The starting design is an antibody Fv that sits against a largely helical face of the acyl carrier protein from Fusobacterium, using all three VH CDRs and CDR-L3 of VL.

Target sequence: MTTYEKVLKIIKENELVDSEVEITPEKNLIFDLHFDSVKLMGLLFEIEQEFDISIINDTSNYKFFTVETIPDIVTLIDDLLL

Starting design: VH: QVQLQESGPGLVKPSETLSLTCTVSGGSMTFWREAWGWIRQPPGKGLEWIGSIFGFIFTDYNPSLKSRVTISVDTSKNQFSLKMNSMTAADTAVYYCARQYWQPDKSRRGHAIIKEAYWGQGTLVTVSS VL: QSALTQPPSVSGAPGQRVAISCTGSSANIGAGNDVHWYQQLPRTAPKLLIYGNNKRPSGVPDRFSGSQSGTSASLVITGLQPEDEADYFCQSLEDDSPYQVFGTGTKVTVL

The predicted pose of the binder on its target:
């Protein structure tokens, strides 16, 4: 599974987006997918488990609060895995 | 239009703690991906970043100030605050609160940029013995 | 700790071109961190003028432009106007962190 596909699976399994909303790469996390800080924190905790990376306690983690779309998150994950 | 207003004492005695509050109006603190921060400017000098809070939870501070600075937020009051211990004359400055909208740099992978920045009017804090 | 270095002042006549340099290091601009520019009119708060090295926020005239190369950046003002008389600060990040570093500031005087 690609990083994008893993993140999408996490979002769906944890019901972070309303099941009636179609999730596509261009949709905005706030305005289209209705993420708030609680939902983003939940997503980040699940990402730490799935990818075995440190996000919450790392000073570079601020970038995860600057993202607009799911691909932006995927880019940050992939950068941490290098 | 988002507006920020600093409030707090204009005079602080040496060794005491500065407490400032920034009140946000004309918009709310409901957008978690904005950074809320404090920046100061000593009279006639340049700007110094004190610290910022991201996601209403993650605070980051200027390493040179970190040991004596705390930033906190109360979203129910649309406010965030600065507490700075052990004030000295060198801490005399205009203190600004700021709202920064950060986003990924579409042209440079792995980089973030500040696309928008809104600053309060500033409040002069004098540390006088 | 480190500041970005700018000339203390530059001047020009109305209509002329002025350039403001911003010199950093391998730890900030040279680490690939973008440069932002702020305009500070007398007795006012700074205003974001250029973001992401060369992008203008809505409402900023196109006579302001920015560029970055290596460990340095430049702000260029063409068609200099009297209202451009202000202090200008560059800004970047230190390392891979949200630590904001500001330039030493440049006073632009319109002759």
């Amino acid at each position: 599974m690609t990083t994008y596909e893993k993140v999408l699976k996490i979002i769906k399994e944890n019901e972070l987006v309303d099941s009636e909303v179609e999730i596509t790469p261009e949709k905005n996390l706030i305005f289209d997918l209705h993420f708030d800080s609680v939902k983003l924190m939940g997503l980040l905790f699940e990402i730490e488990q799935e990818f075995d990376i440190s996000i919450i306690n790392d000073t570079s983690n601020y970038k995860f609060f600057t993202v607009e779309t799911i691909p932006d998150i995927v880019t940050l994950i992939d950068d941490l895995l290098l | 239009q988002v507006q920020l207003q600093e409030s707090g004492p204009g005079l602080v005695k040496p060794s005491e703690t500065l407490s400032l509050t920034c009140t946000v109006s004309g918009g709310s603190m409901t957008f978690w991906r904005e950074a809320w921060g404090w920046i100061r400017q000593p009279p006639g000098k340049g700007l110094e970043w004190i610290g910022s809070i991201f996601g209403f939870i993650f605070t980051d501070y200027n390493p040179s100030l970190k040991s004596r600075v705390t930033i906190s937020v109360d979203t129910s009051k649309n406010q965030f605050s600065l507490k700075m211990n052990s004030m000295t004359a060198a801490d005399t400055a205009v203190y600004y609160c700021a709202r920064q909208y950060w986003q990924p740099d579409k042209s440079r992978r792995g980089h973030a940029i500040i696309k928008e920045a809104y600053w309060g009017q500033g409040t002069l804090v004098t540390v006088s013995s | 700790q480190s500041a970005l270095t700018q000339p203390p002042s530059v001047s020009g006549a109305p209509g002329q071109r002025v350039a403001i340099s911003c010199t950093g290091s391998s730890a900030n601009i040279g680490a690939g961190n973008d440069v932002h520019w702020y305009q500070q009119l007398p007795r006012t708060a700074p205003k974001l003028l250029i973001y992401g090295n060369n992008k203008r926020p809505s409402g900023v005239p196109d006579r302001f432009s920015g560029s970055q190369s290596g460990t340095s950046a430049s702000l260029v003002i063409t068609g200099l106007q009297p209202e451009d008389e202000a202090d200008y600060f560059c800004q970047s990040l230190e390392d891979d962190s949200p630590y904001q570093v500001f330039g030493t500031g440049t006073k632009v005087t319109v002759l």

Numbering runs sequentially along each chain and follows no antibody scheme. All structures and outcomes here are computed predictions, with no experimental measurement behind them.

Much of the interface is hydrophobic. VH F31 and W32 rest on target I30, VH I57 and F58 cover target M41, and VH W32, F54 and F58 gather around target F65. Target Y62 meets VH F54, VH W102 and VL P98. Salt bridges join VH R33 to target E68, VH R109 to target D79, and VL D96 to target K63. This design is the current lead until a mutant scores above it.

## Mutant 1: VH R109A/VL S97N

The double mutation VH R109A/VL S97N scores below the starting design. In CDR-H3, R109 lies against target T75 and pairs with target D79, while S97 in CDR-L3 only grazes target Y62. Alanine has neither the reach nor the charge of arginine, a plausible cost. However, the mutant has no reliable pose, and the two effects cannot be separated.

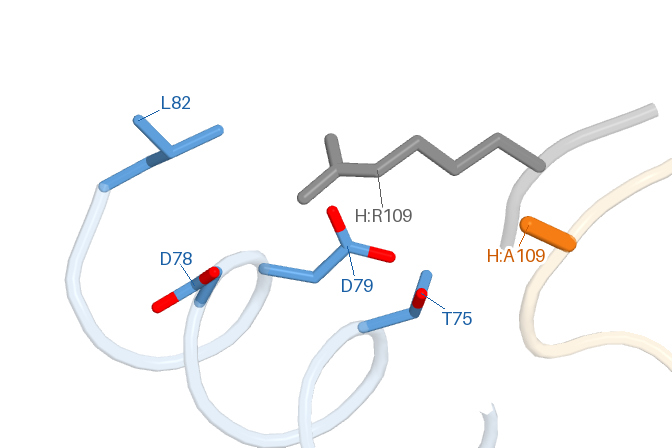
VH R109A near target T75 and D79, with the old side chain in gray, the new one in orange and target residues in blue. Here and below, any dashes link polar atoms that lie close in one sampled model; some don't hold up in repeat predictions, and the text doesn't count them.

## Mutant 2: VL S97T

On its own, VL S97T also scores below the start. Threonine keeps the hydroxyl and adds a methyl group at a position that merely brushes target Y62. The modelled complex is too uncertain to show why this hurts.

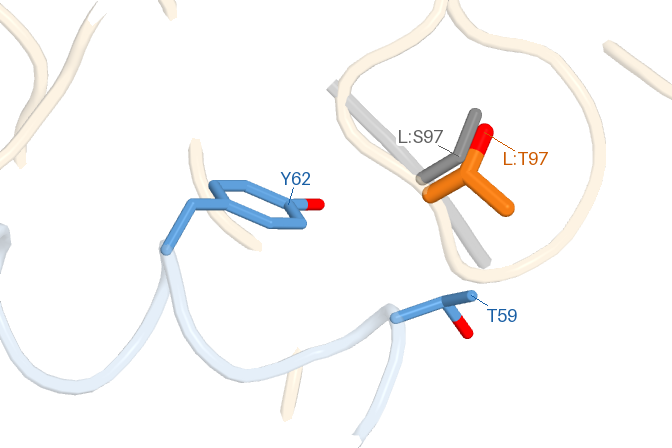
VL S97T beside target T59 and Y62.

## Mutant 3: VH F54Q

With VH F54Q, the design scores below the current lead. The CDR-H2 phenylalanine sits against two target rings, Y62 and F65. No dependable pose emerges for glutamine, but a polar amide is probably a poor substitute in such aromatic surroundings.

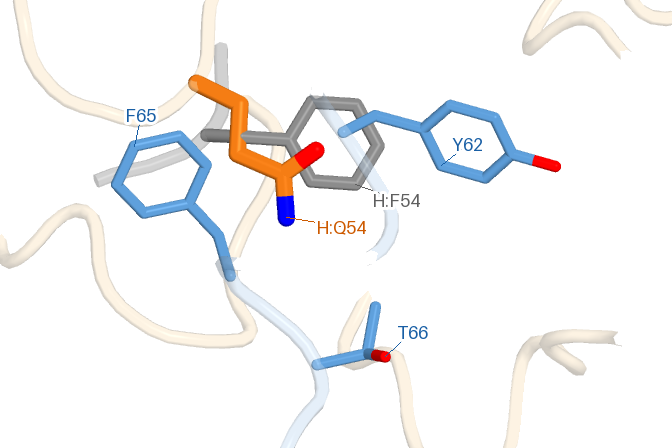
VH F54Q with target Y62, F65 and T66.

## Mutant 4: VH R109Y/VL S97F

VH R109Y/VL S97F scores below the starting design, which stays in place. Tyrosine might cover target T75 as the arginine does, but it offers no positive charge to target D79. Phenylalanine adds considerable bulk near target Y62. Neither ring can be placed with confidence, and either could be responsible.

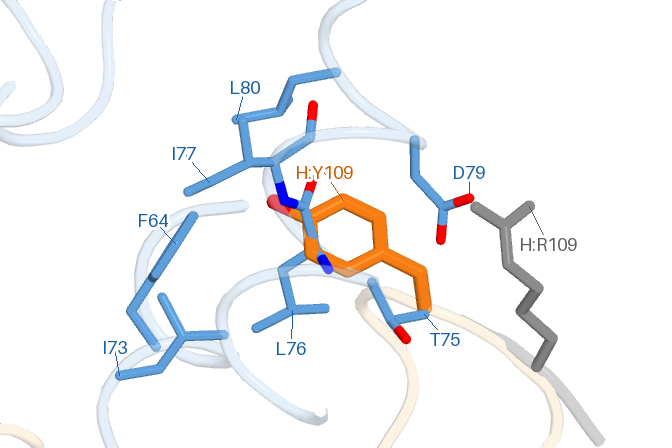
VH R109Y laid onto the earlier design's pose, near target T75, L76 and D79.

## Mutant 5: VH R33Q

VH R33Q scores above the start and becomes the current lead. This CDR-H1 position gives up its salt bridge with target E68. Instead, glutamine lies against target T66 and hydrogen-bonds to the backbone of target T66 and V67. The pose shifts, bringing VH W32 onto target L29 and VH F58 onto target T59 and Y62. A salt bridge can be worth trading: the shorter, neutral side chain seems to let neighbouring aromatics settle more fully.

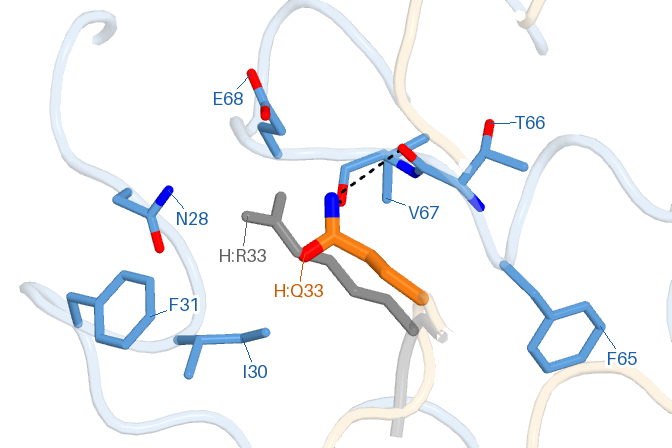
VH R33Q among target I30, T66, V67 and E68.

## Mutant 6: VH Q33F

Changing the same position again, VH Q33F scores below the new lead. The ring finds target I30 but cannot make glutamine's hydrogen bonds to the target backbone. VH F31 also loses touch with the target's own F31, and VH A112 with target T66. The hydrophobic contact apparently does not repay these losses.

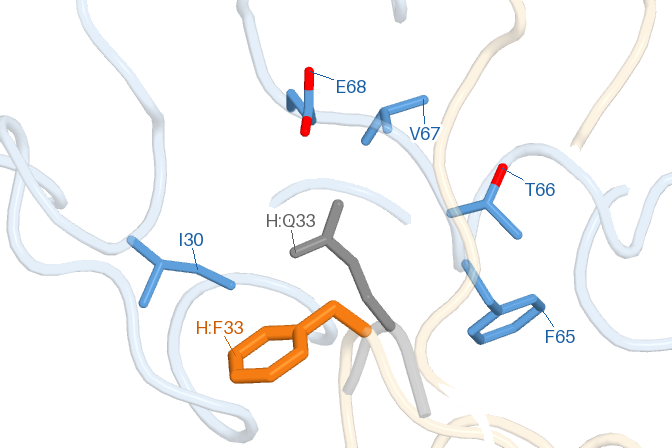
VH Q33F with target I30, F65, T66 and V67.

## Mutant 7: VH G55T/VL L93E

The pair VH G55T/VL L93E scores far below the current lead. Both original residues are barely in contact, VH G55 with target F65 and VL L93 with target Y62. Threonine may crowd CDR-H2 or disfavor a backbone shape that glycine allows, and glutamate may put a charge in an awkward place. Without a trustworthy pose, both ideas remain conjecture.

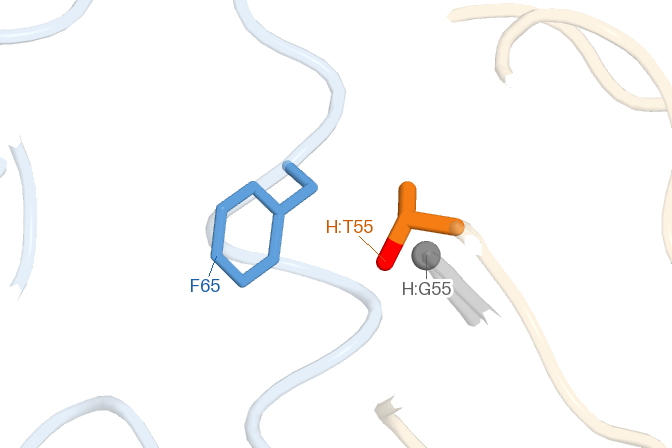
VH G55T next to target F65.

## Mutant 8: VH Q103P/VL D96S

This mutant, VH Q103P/VL D96S, scores below the current lead. VH Q103 only skims target T66 and E68, whereas VL D96 forms the salt bridge with target K63. Serine removes that charge, and proline restricts the CDR-H3 backbone. Either might matter, but the mutant's placement is unresolved.

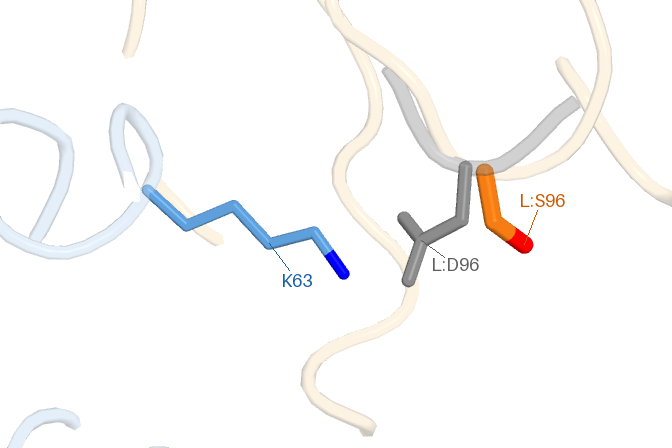
VL D96S laid onto the earlier design's pose, beside target K63.

## Mutant 9: VH Q33M

VH Q33M scores below the current lead, so glutamine stays. Methionine is similar in size and flexibility but lacks the amide that can bond to the backbone of target T66 and V67. Although its pose is uncertain, the comparison with arginine and phenylalanine suggests that this site prefers a neutral, medium-length hydrogen-bonding group.

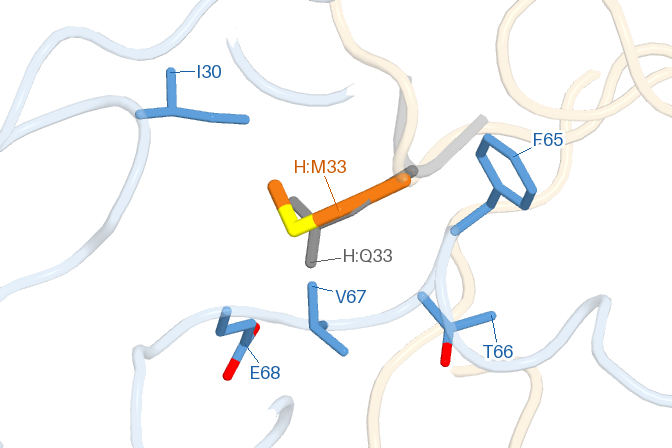
VH Q33M near target T66, V67 and E68.

## Mutant 10: VH G55K

Made alone, VH G55K scores below the current lead. A long, charged side chain replaces a glycine that just reaches target F65, and no convincing pose results. Together with the threonine mutant, this suggests that the position has little room or depends on glycine's backbone freedom.

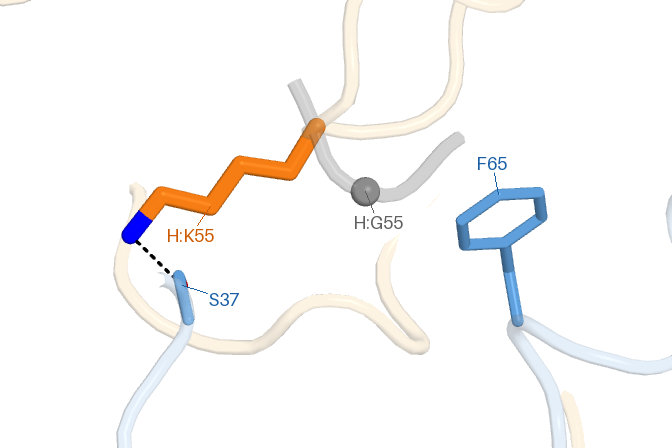
VH G55K with target S37 and F65.

## Mutant 11: VH P104L/A112V

Together, VH P104L/A112V score above the current lead, and both are carried forward. In CDR-H3, P104 rests on target T66, V67, E68 and D72. Leucine keeps the D72 contact, reaches target L76, and forms a main-chain hydrogen bond with the backbone of target T66. Unlike proline, it has a backbone NH to donate, which may explain that bond.

Valine at VH 112 extends alanine's contact with target T66 to target Y62 and K63. Nearby, VH Q103 now lies against target E68 and hydrogen-bonds to it. The larger aliphatic side chains appear to fill the interface better, though neither is tested alone.

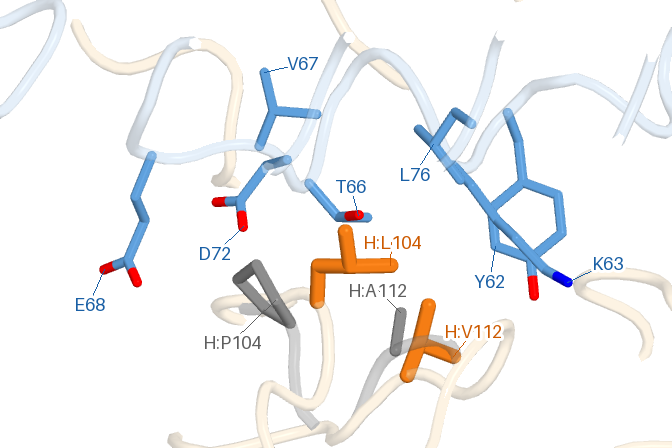
VH P104L/A112V with target Y62, K63, T66, D72 and L76.

## Mutant 12: VH F31N/VL S97T

VH F31N/VL S97T scores above the current lead and replaces it. Asparagine at VH 31 keeps contact with target I30 but lets go of target F31. Threonine at VL 97 settles on target T59, as do VL P98 and Y99, while VH F58 leaves it. VL D96 gains contact with target S60 and loses its salt bridge with target K63.

The same S97T mutation is unfavorable in the starting design. The intervening changes may have positioned CDR-L3 to use it, or F31N may supply the gain. A mutation's result in one background need not carry over to another.

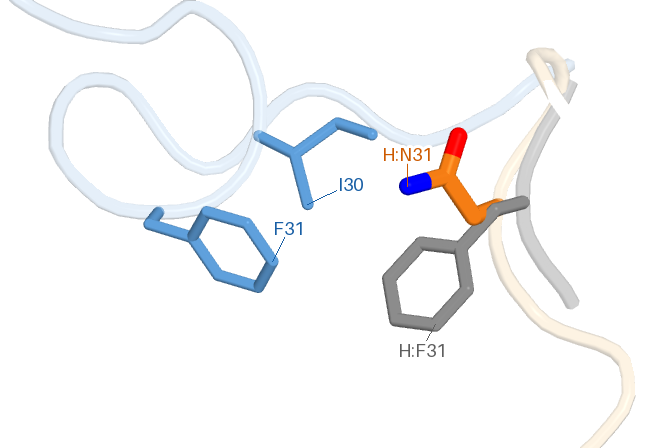
VH F31N beside target I30 and F31.

## Mutant 13: VH Q103G

With VH Q103G, the design scores above the current lead, and the mutation is kept. Glycine gives up glutamine's hydrogen bond and packing with target E68, leaving only a light touch on target T66. Also lost are the salt bridge from VH K106 to target E68 and the contacts of VH N31 with target I30 and VL D96 with target S60.

In return, VH W32 gains target V67, VH F54 gains target Y62, and VH F58 gains target M41. A smaller, more flexible residue in CDR-H3 may let these aromatics seat better, outweighing the local losses.

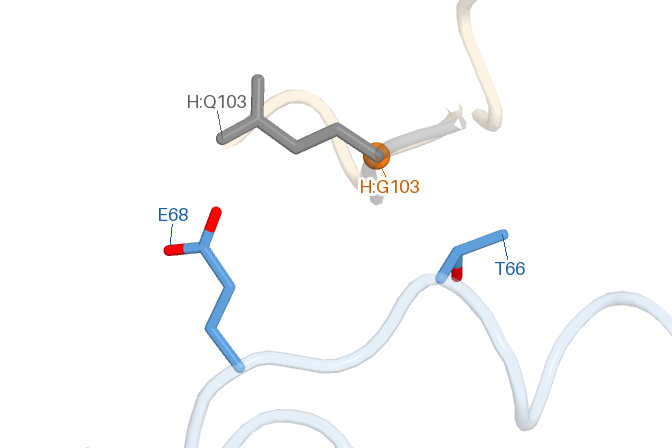
VH Q103G near target T66 and E68.

## Mutant 14: VH R109P/E116T

VH R109P/E116T scores far below the current lead. VH R109 still pairs with target D79, while VH E116 has no consistent target contact. Proline removes the charge and could distort CDR-H3, and threonine could alter the loop's support. The predicted pose is too unreliable to distinguish these possibilities.

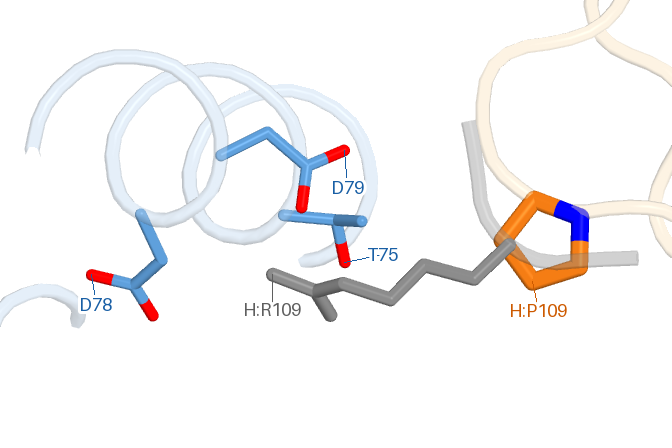
VH R109P with target T75, D78 and D79.

## Mutant 15: VH Q100E/W102I

Combining VH Q100E/W102I gives a design that scores far below the current lead. VH position 100 makes no lasting target contact before or after. VH W102 lies against target Y62, whereas isoleucine only grazes target T66.

CDR-H2 picks up contacts with target S37, T59 and F65, but VH W32 loses target V67, VH Q33 stops packing against target E68, and VH G55 loses its backbone hydrogen bond to target S37. Removing the large indole is the likelier cause, although the added charge may contribute.

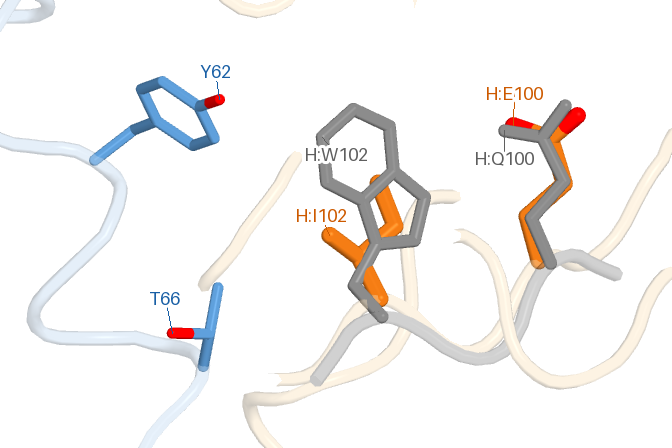
VH Q100E/W102I with target Y62 and T66.

## The resulting design

The best design overall is mutant 13, which scores far above the start and has a confidently predicted interface. It carries VH F31N/R33Q/Q103G/P104L/A112V and VL S97T.

Final design: VH: QVQLQESGPGLVKPSETLSLTCTVSGGSMTNWQEAWGWIRQPPGKGLEWIGSIFGFIFTDYNPSLKSRVTISVDTSKNQFSLKMNSMTAADTAVYYCARQYWGLDKSRRGHVIIKEAYWGQGTLVTVSS VL: QSALTQPPSVSGAPGQRVAISCTGSSANIGAGNDVHWYQQLPRTAPKLLIYGNNKRPSGVPDRFSGSQSGTSASLVITGLQPEDEADYFCQSLEDDTPYQVFGTGTKVTVL

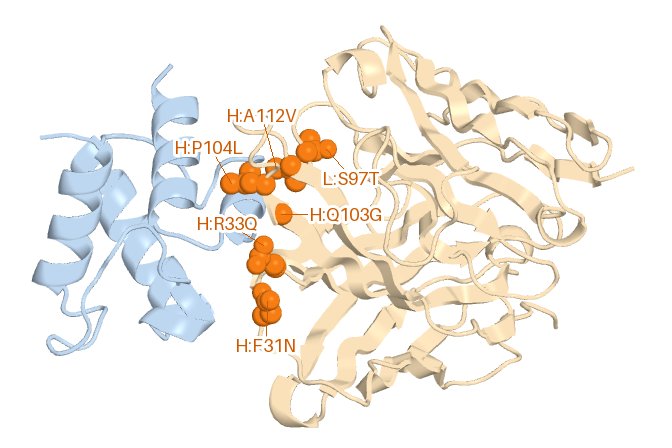
The whole final complex, with the target in pale blue, the binder in pale orange and side chains that differ from the start as orange spheres.

The predictions favor a binder that covers this target's hydrophobic surface with aromatic side chains. VH W32 lies in a patch that includes target L29, I30, L40, F65 and V67, and VH F58 covers target M41, I56 and F65, with VH I57 alongside. VH F54 and W102 join VL P98 around target Y62. Aliphatic residues, favored as a pair, extend the packing: VH L104 against target D72 and L76, and VH V112 against target K63 and T66.

Among polar contacts, the predictions favor glutamine at VH 33, bonding to target E68 and the backbone of target T66, with VH Y101 also bonding to E68. Complementary charges complete the final model: VH K106 with target D72, VH R109 with target D79, and VL D96 once again with target K63. Glycine is preferred at VH 55 and 103.

The changes to avoid, on these predictions, are a polar replacement for VH F54, a hydrophobic residue or arginine at VH 33, and added bulk at VH 55. Replacing VH R109, VH W102 or VL D96 also looks costly to predicted binding, though each is changed only alongside another mutation.